The surface this nanobody covered on its target, a carboxymuconolactone decarboxylase-like domain-containing protein from Actinomycetes, combined several helices with their adjoining loops. It offered acidic side chains, exposed backbone and hydrophobic patches. All structures and outcomes here were computed, so treat them as plausible predictions that no experiment has checked.

Target sequence: MRSPEDVERGRARFAEIMSFPAPTSDVPFVRDGVVASVFGDLWTRDGLSDRDRRLISITCACQSAVPGAIEQHLRAALGSGDLSMAELQEFLLHFAYYAGWPRASQVHQILTALAAELGPETEAPA

Starting nanobody: QVQLQESGGGLVQAGDSLRLSCAASGRPSIPLALGWFRQAPGKEREFVAASFLSTYYADSVKGRFTISRNNAKNTVYLQMNSLKPEDTAVYYCVAAKGLKALLSKYDDDSGYWGQGTQVTVSS

This is the structural model for those sequences.
């Protein structure tokens, strides 16, 4: 069971990396695994930059073909400012050559939707 | 370079609402995360809310404040409802390359900052 301090460190890092609040579950997979260990221990290490770690995580999500995970990680990479749309388009092309074009086409559709979100929005209601 | 101009501050009573606006101008080469920080007298500057491809709120304002933006006008808004005396502060508009810089409690000059607008909430 991870300490409350380890969990709090993971929550802070999760917000920085994923750009939304960390889950608040007591299930060991979530509390001790995702929050404390992945974000508290792994994402606080010096050995790779945040940008490099994102590319690894994105590749794993794309290879697993889970659309929600793919979208979540791509959105976080763009939203954090760690990767640009241009860089993610280059990633997509690279991924297609190594993982195949049918799988990459799914990723392409998700990236296209995110690129559309970067366009103009209407003024917020008063 | 990006210039930020805040507006909408003022003096209100507890329970009132205010809407802050911040217009970004200049020649940004990429879309920017836009957000708000505030600083009460004698306290450190603190994060309030930010918007890019997602939104994030400080716990102290969640449920009461709503951030929104109009990318065509390069403008971000902060709707502040149910205002409390502890919301009294100078509110600064900020722009950065992404949300991570705003959320990491980073305190350097990596972003662009407005001059601030005073919000005063009397009891």

Numbering runs sequentially along each chain, without an antibody scheme. Every substitution was made in the binder, on the best design so far, called the parent sequence.

The first design was L99H+K100W, in CDR3. L99 lay against target S19 and G79, while K100 formed salt bridges with target D50 and D82. Predicted binding was much weaker. No reliable pose emerged, plausibly because the acidic patch had lost its positive partner.

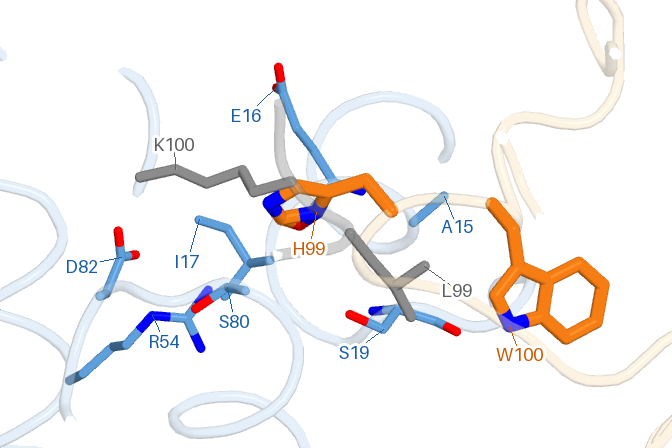
L99H+K100W near target E16, S19 and D82, with old side chains gray, new ones orange and target residues blue. The close-ups each come from a single predicted structure, whose polar contacts are dashed; the text follows the consensus of the predictions, so the two can differ.

S54A+S104R replaced serines that only grazed target S19 and E16, respectively. Predicted binding was essentially unchanged, and the parent sequence stayed. R104 formed a salt bridge with target E16 but approached target R13, so attraction and repulsion may have cancelled.

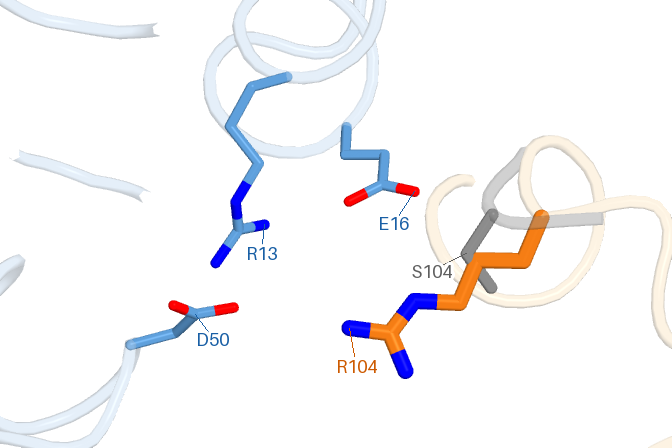
S104R beside target R13, E16 and D50.

K100H+S104K changed the lysine bridging target D50 and D82 and the serine near target E16. The pair was predicted to impair binding severely. The binder could not be placed reliably, suggesting that neither a mostly neutral histidine nor a nearby lysine could replace K100.

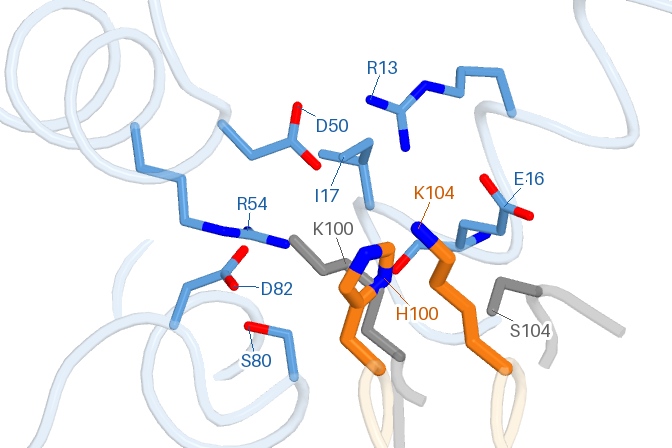
K100H+S104K laid onto the parent pose, near target E16, D50 and D82.

In Y56K+K100G, the CDR2 tyrosine resting on target A15, F20 and P21 was replaced along with the salt-bridging lysine. This was predicted to destabilize the complex greatly. No dependable pose remained, probably because both hydrophobic packing and charge pairing were sacrificed.

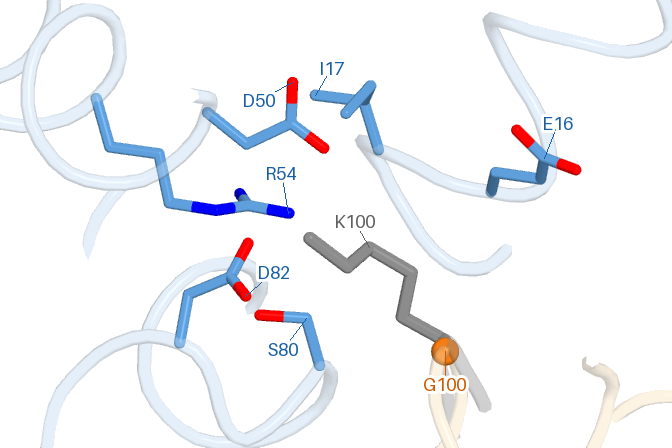
K100G laid onto the parent pose, near target D50, S80 and D82.

P31K+S104T altered a CDR1 proline with no steady contact and the serine brushing target E16. Predicted binding was stronger, and this became the parent sequence. K31 reached target L118 and E121 and hydrogen-bonded to the backbone of target P120, while T104 settled against target E16. Either could explain the gain.

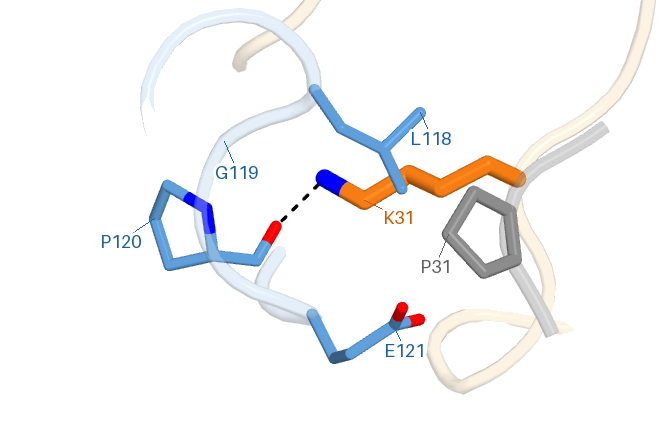
P31K beside target L118, P120 and E121.

Y56K+K100Y again replaced the tyrosine on target F20 and P21 and the lysine between target D50 and D82. Predicted binding was far weaker, with no trustworthy pose. Tyrosine can donate a hydrogen bond, but presumably could not stand in for a positive charge.

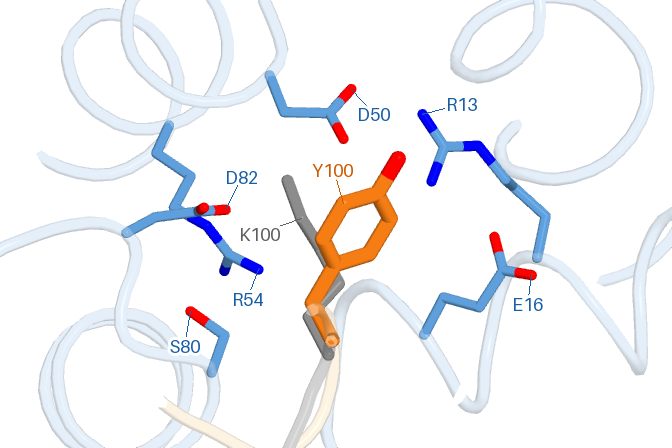
K100Y laid onto the parent pose, near target E16, D50 and D82.

Next came L53I+Y56D. L53 touched target L78, G79 and L118, its backbone hydrogen-bonding to target R75, and Y56 covered target A15, F20 and P21. The design was predicted to diminish binding sharply. Its pose was uncertain, but a carboxylate on a nonpolar patch and altered branching at 53 could both be costly.

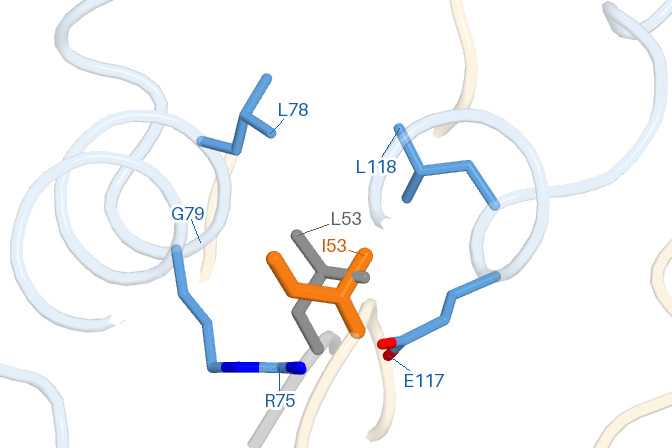
L53I among target R75, L78 and L118.

I30W+L99F enlarged an isoleucine just reaching target E121 and the leucine against target S19. It was predicted to impair binding. W30 spread over target L118 through E121 and F99 kept the old contacts, but binder L53 lost target G79 and binder K100 lost target E16. The added bulk may have shifted the binder.

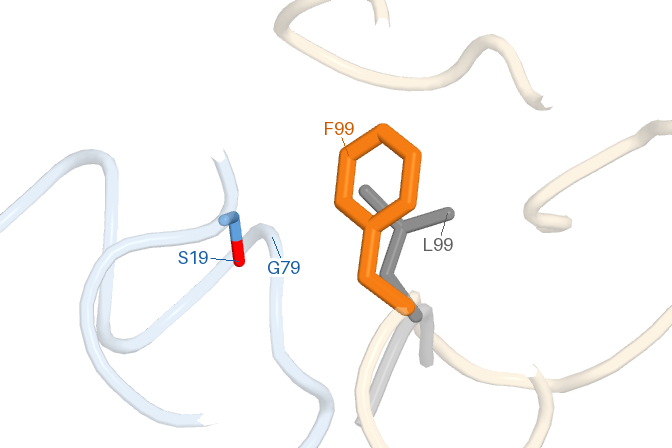
L99F beside target S19 and G79.

T55S+Y56F trimmed a threonine skimming target S19 and the tyrosine on target A15, F20 and P21. Predicted binding stayed about level, so neither was kept. F56 held those contacts and added target S19, implying that the hydroxyl was dispensable.

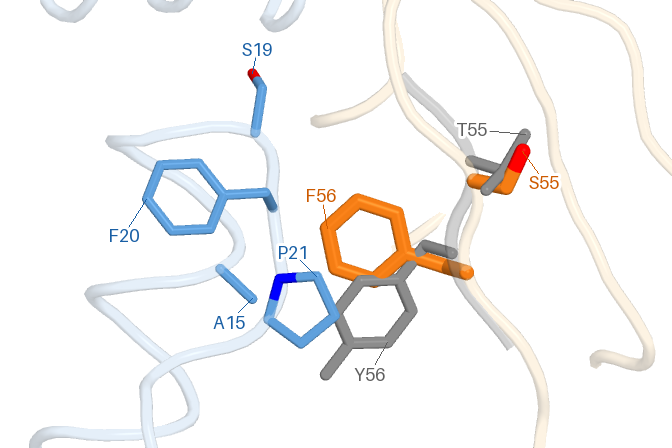
T55S+Y56F near target A15, S19, F20 and P21.

F52L+Y56M exchanged two CDR2 aromatics, one on target G79 and L118, the other on target A15, F20 and P21. The pair was predicted to boost binding greatly and was carried forward. L52 retained only target G79, and M56 lay along target S19, F20 and P21. Slimmer, nonaromatic side chains may have let the loop seat better.

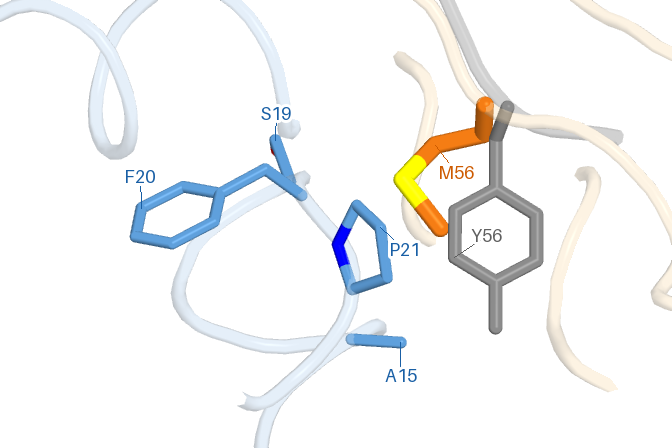
Y56M beside target A15, S19, F20 and P21.

G26A+L52F changed a glycine without steady contacts and restored phenylalanine where leucine touched target G79. Predicted binding was weaker. F52 regained target L118, but binder M56 lost target S19 and binder L99 stopped packing against target G79. That pointed toward leucine fitting better, although G26A may have contributed.

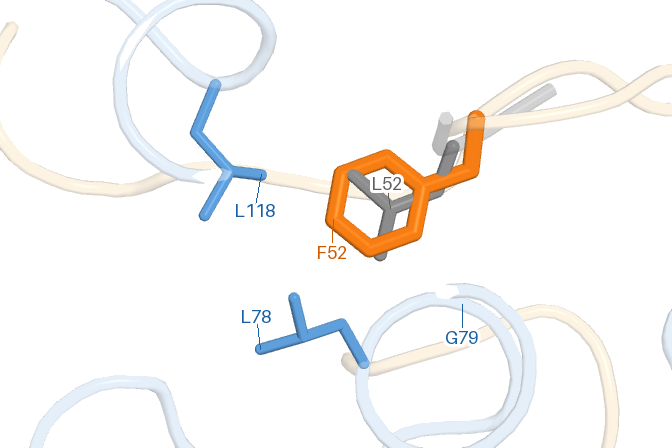
L52F near target L78, G79 and L118.

S29I+L99R replaced a serine at the edge of target E121 and the leucine that met target G79 through packing and a backbone hydrogen bond. It was predicted to destabilize the complex markedly. No convincing pose was found; perhaps this site could not accommodate a long, charged side chain.

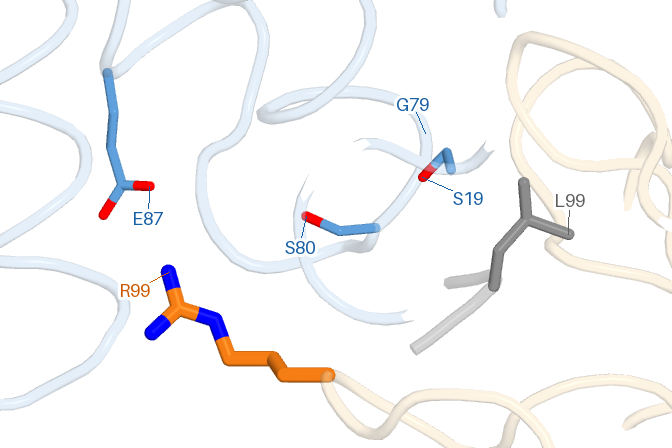
L99R laid onto the parent pose, near target S19, G79 and S80.

L53I+S54Y changed the leucine on target L78, E117 and L118 and the serine on target S19. Predicted binding was much weaker. Y54 contacted target S19, F20 and R75, but I53 lacked the backbone hydrogen bond to target R75. Branching near the backbone or crowding by the ring might have broken it.

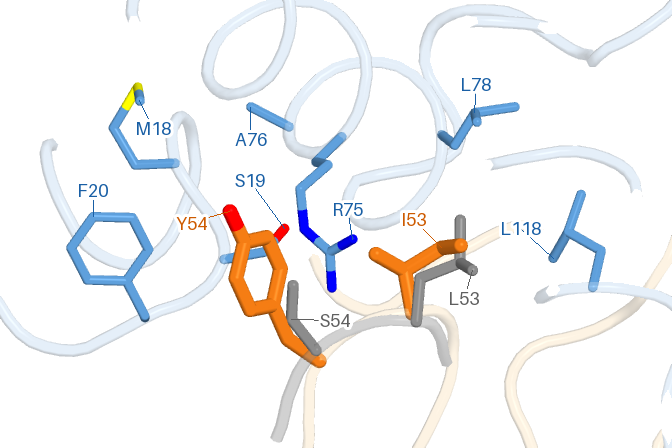
L53I+S54Y among target S19, F20, R75 and L78.

L53M+L99I swapped two leucines, the first on target L78, E117 and L118, the second on target G79. This was predicted to improve binding and became the parent sequence. M53 kept the bond to target R75 and added target G79 and L114, while I99 preserved the old contacts. Methionine's longer reach is a plausible explanation, though it was not tested alone.

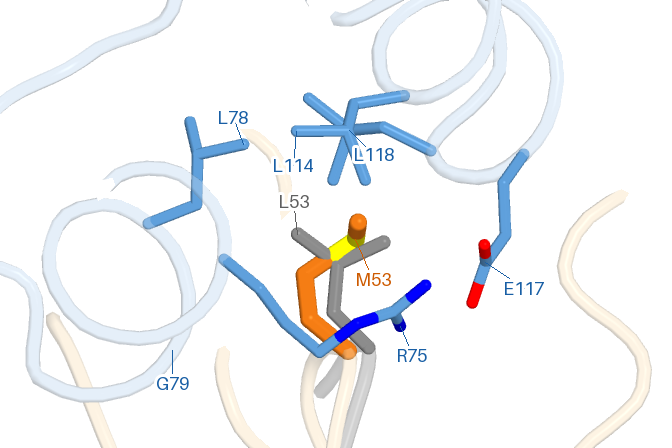
L53M among target R75, L78, L114 and L118.

R27S+L52H replaced an arginine glancing off target P125 and the leucine on target G79. The combination was predicted to diminish binding substantially. H52 hydrogen-bonded to the backbone of target G79, S27 made no steady contact, and binder N71 lost its bond to target E117. The new bond may not have repaid the cost of burying a polar ring.

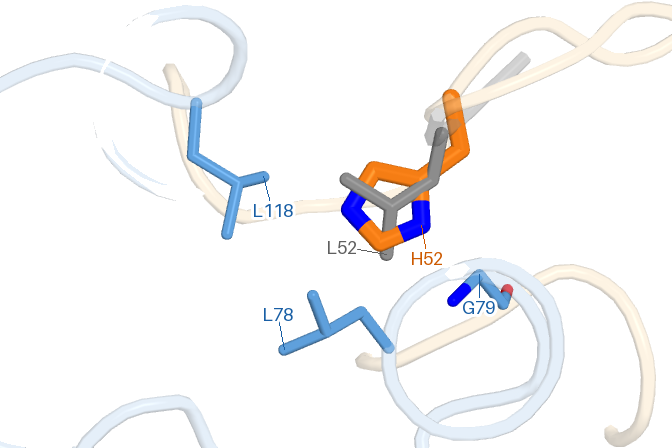
L52H near target L78, G79 and L118.

L52A+G98A shortened the leucine on target G79 and added a methyl to a glycine lightly touching target G79, S80 and G81. Predicted binding was far weaker, and the pose was unresolved. A cavity at 52 or crowding at 98 could have been responsible.

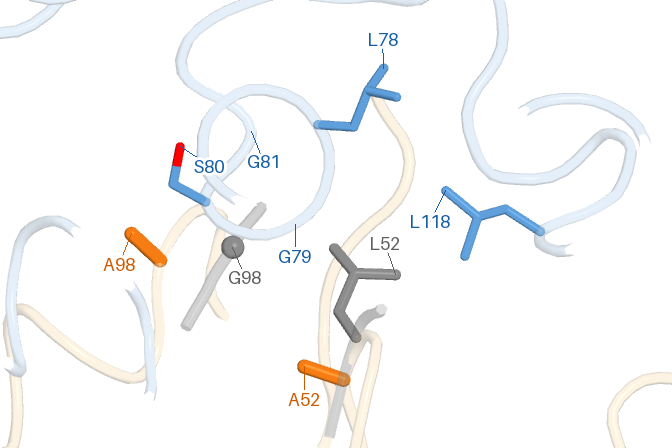
L52A+G98A beside target G79, S80 and G81.

S29T+L52I modified a serine grazing target E121 and T122 and, again, the leucine on target G79. It was predicted to impair binding heavily. T29 had no steady contact and I52 added target L118, while binder M53 lost target G79. Isoleucine's branching may have displaced its neighbors, but these modest shifts hardly explain so large an effect.

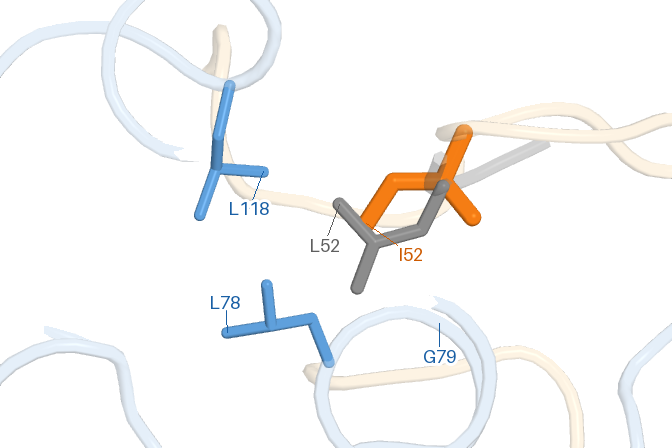
L52I near target L78, G79 and L118.

S54N+T55S changed the serine against target S19 and a threonine skirting target S19 through P21. The design was predicted to stabilize the complex and was kept. N54 touched target S19 and F20 and hydrogen-bonded to the backbone of target M18, while binder D59 gained a salt bridge with target R11. S55 remained peripheral, making the amide the likelier, though unproven, contributor.

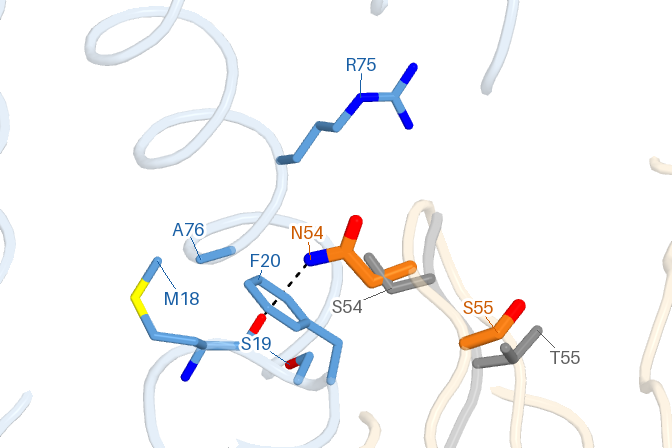
S54N+T55S beside target M18, S19 and F20.

That design was the best overall, carrying P31K+F52L+L53M+S54N+T55S+Y56M+L99I+S104T, and its predicted binding was much stronger than the starting nanobody's.

Final sequence: QVQLQESGGGLVQAGDSLRLSCAASGRPSIKLALGWFRQAPGKEREFVAASLMNSMYADSVKGRFTISRNNAKNTVYLQMNSLKPEDTAVYYCVAAKGIKALLTKYDDDSGYWGQGTQVTVSS

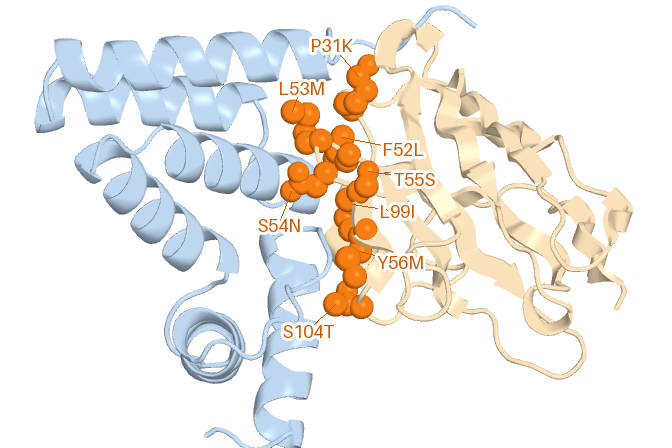
The final complex, target pale blue and binder pale orange, with side chains that differ from the start as orange spheres.

For this target, the predictions favor a CDR2 with nonaromatic hydrophobic side chains: leucine at 52 against target L78 and G79, methionine at 53 reaching target L114 and L118, and methionine at 56 over target F20 and P21. They also favor hydrogen bonds from the backbone at 53 to target R75 and from asparagine at 54 to target M18. In CDR3, they favor leucine or isoleucine at 99 and lysine at 100, facing target D50 and D82, with binder K31 and T104 adding contacts elsewhere.

The changes to avoid, judging from paired substitutions that leave individual blame uncertain, are removing the charge at 100, adding charge at 56 or 99, and placing isoleucine at 52 or 53. Large rings at 30 and 54 added contacts yet came with weaker predicted binding, so fit appears to matter more than bulk.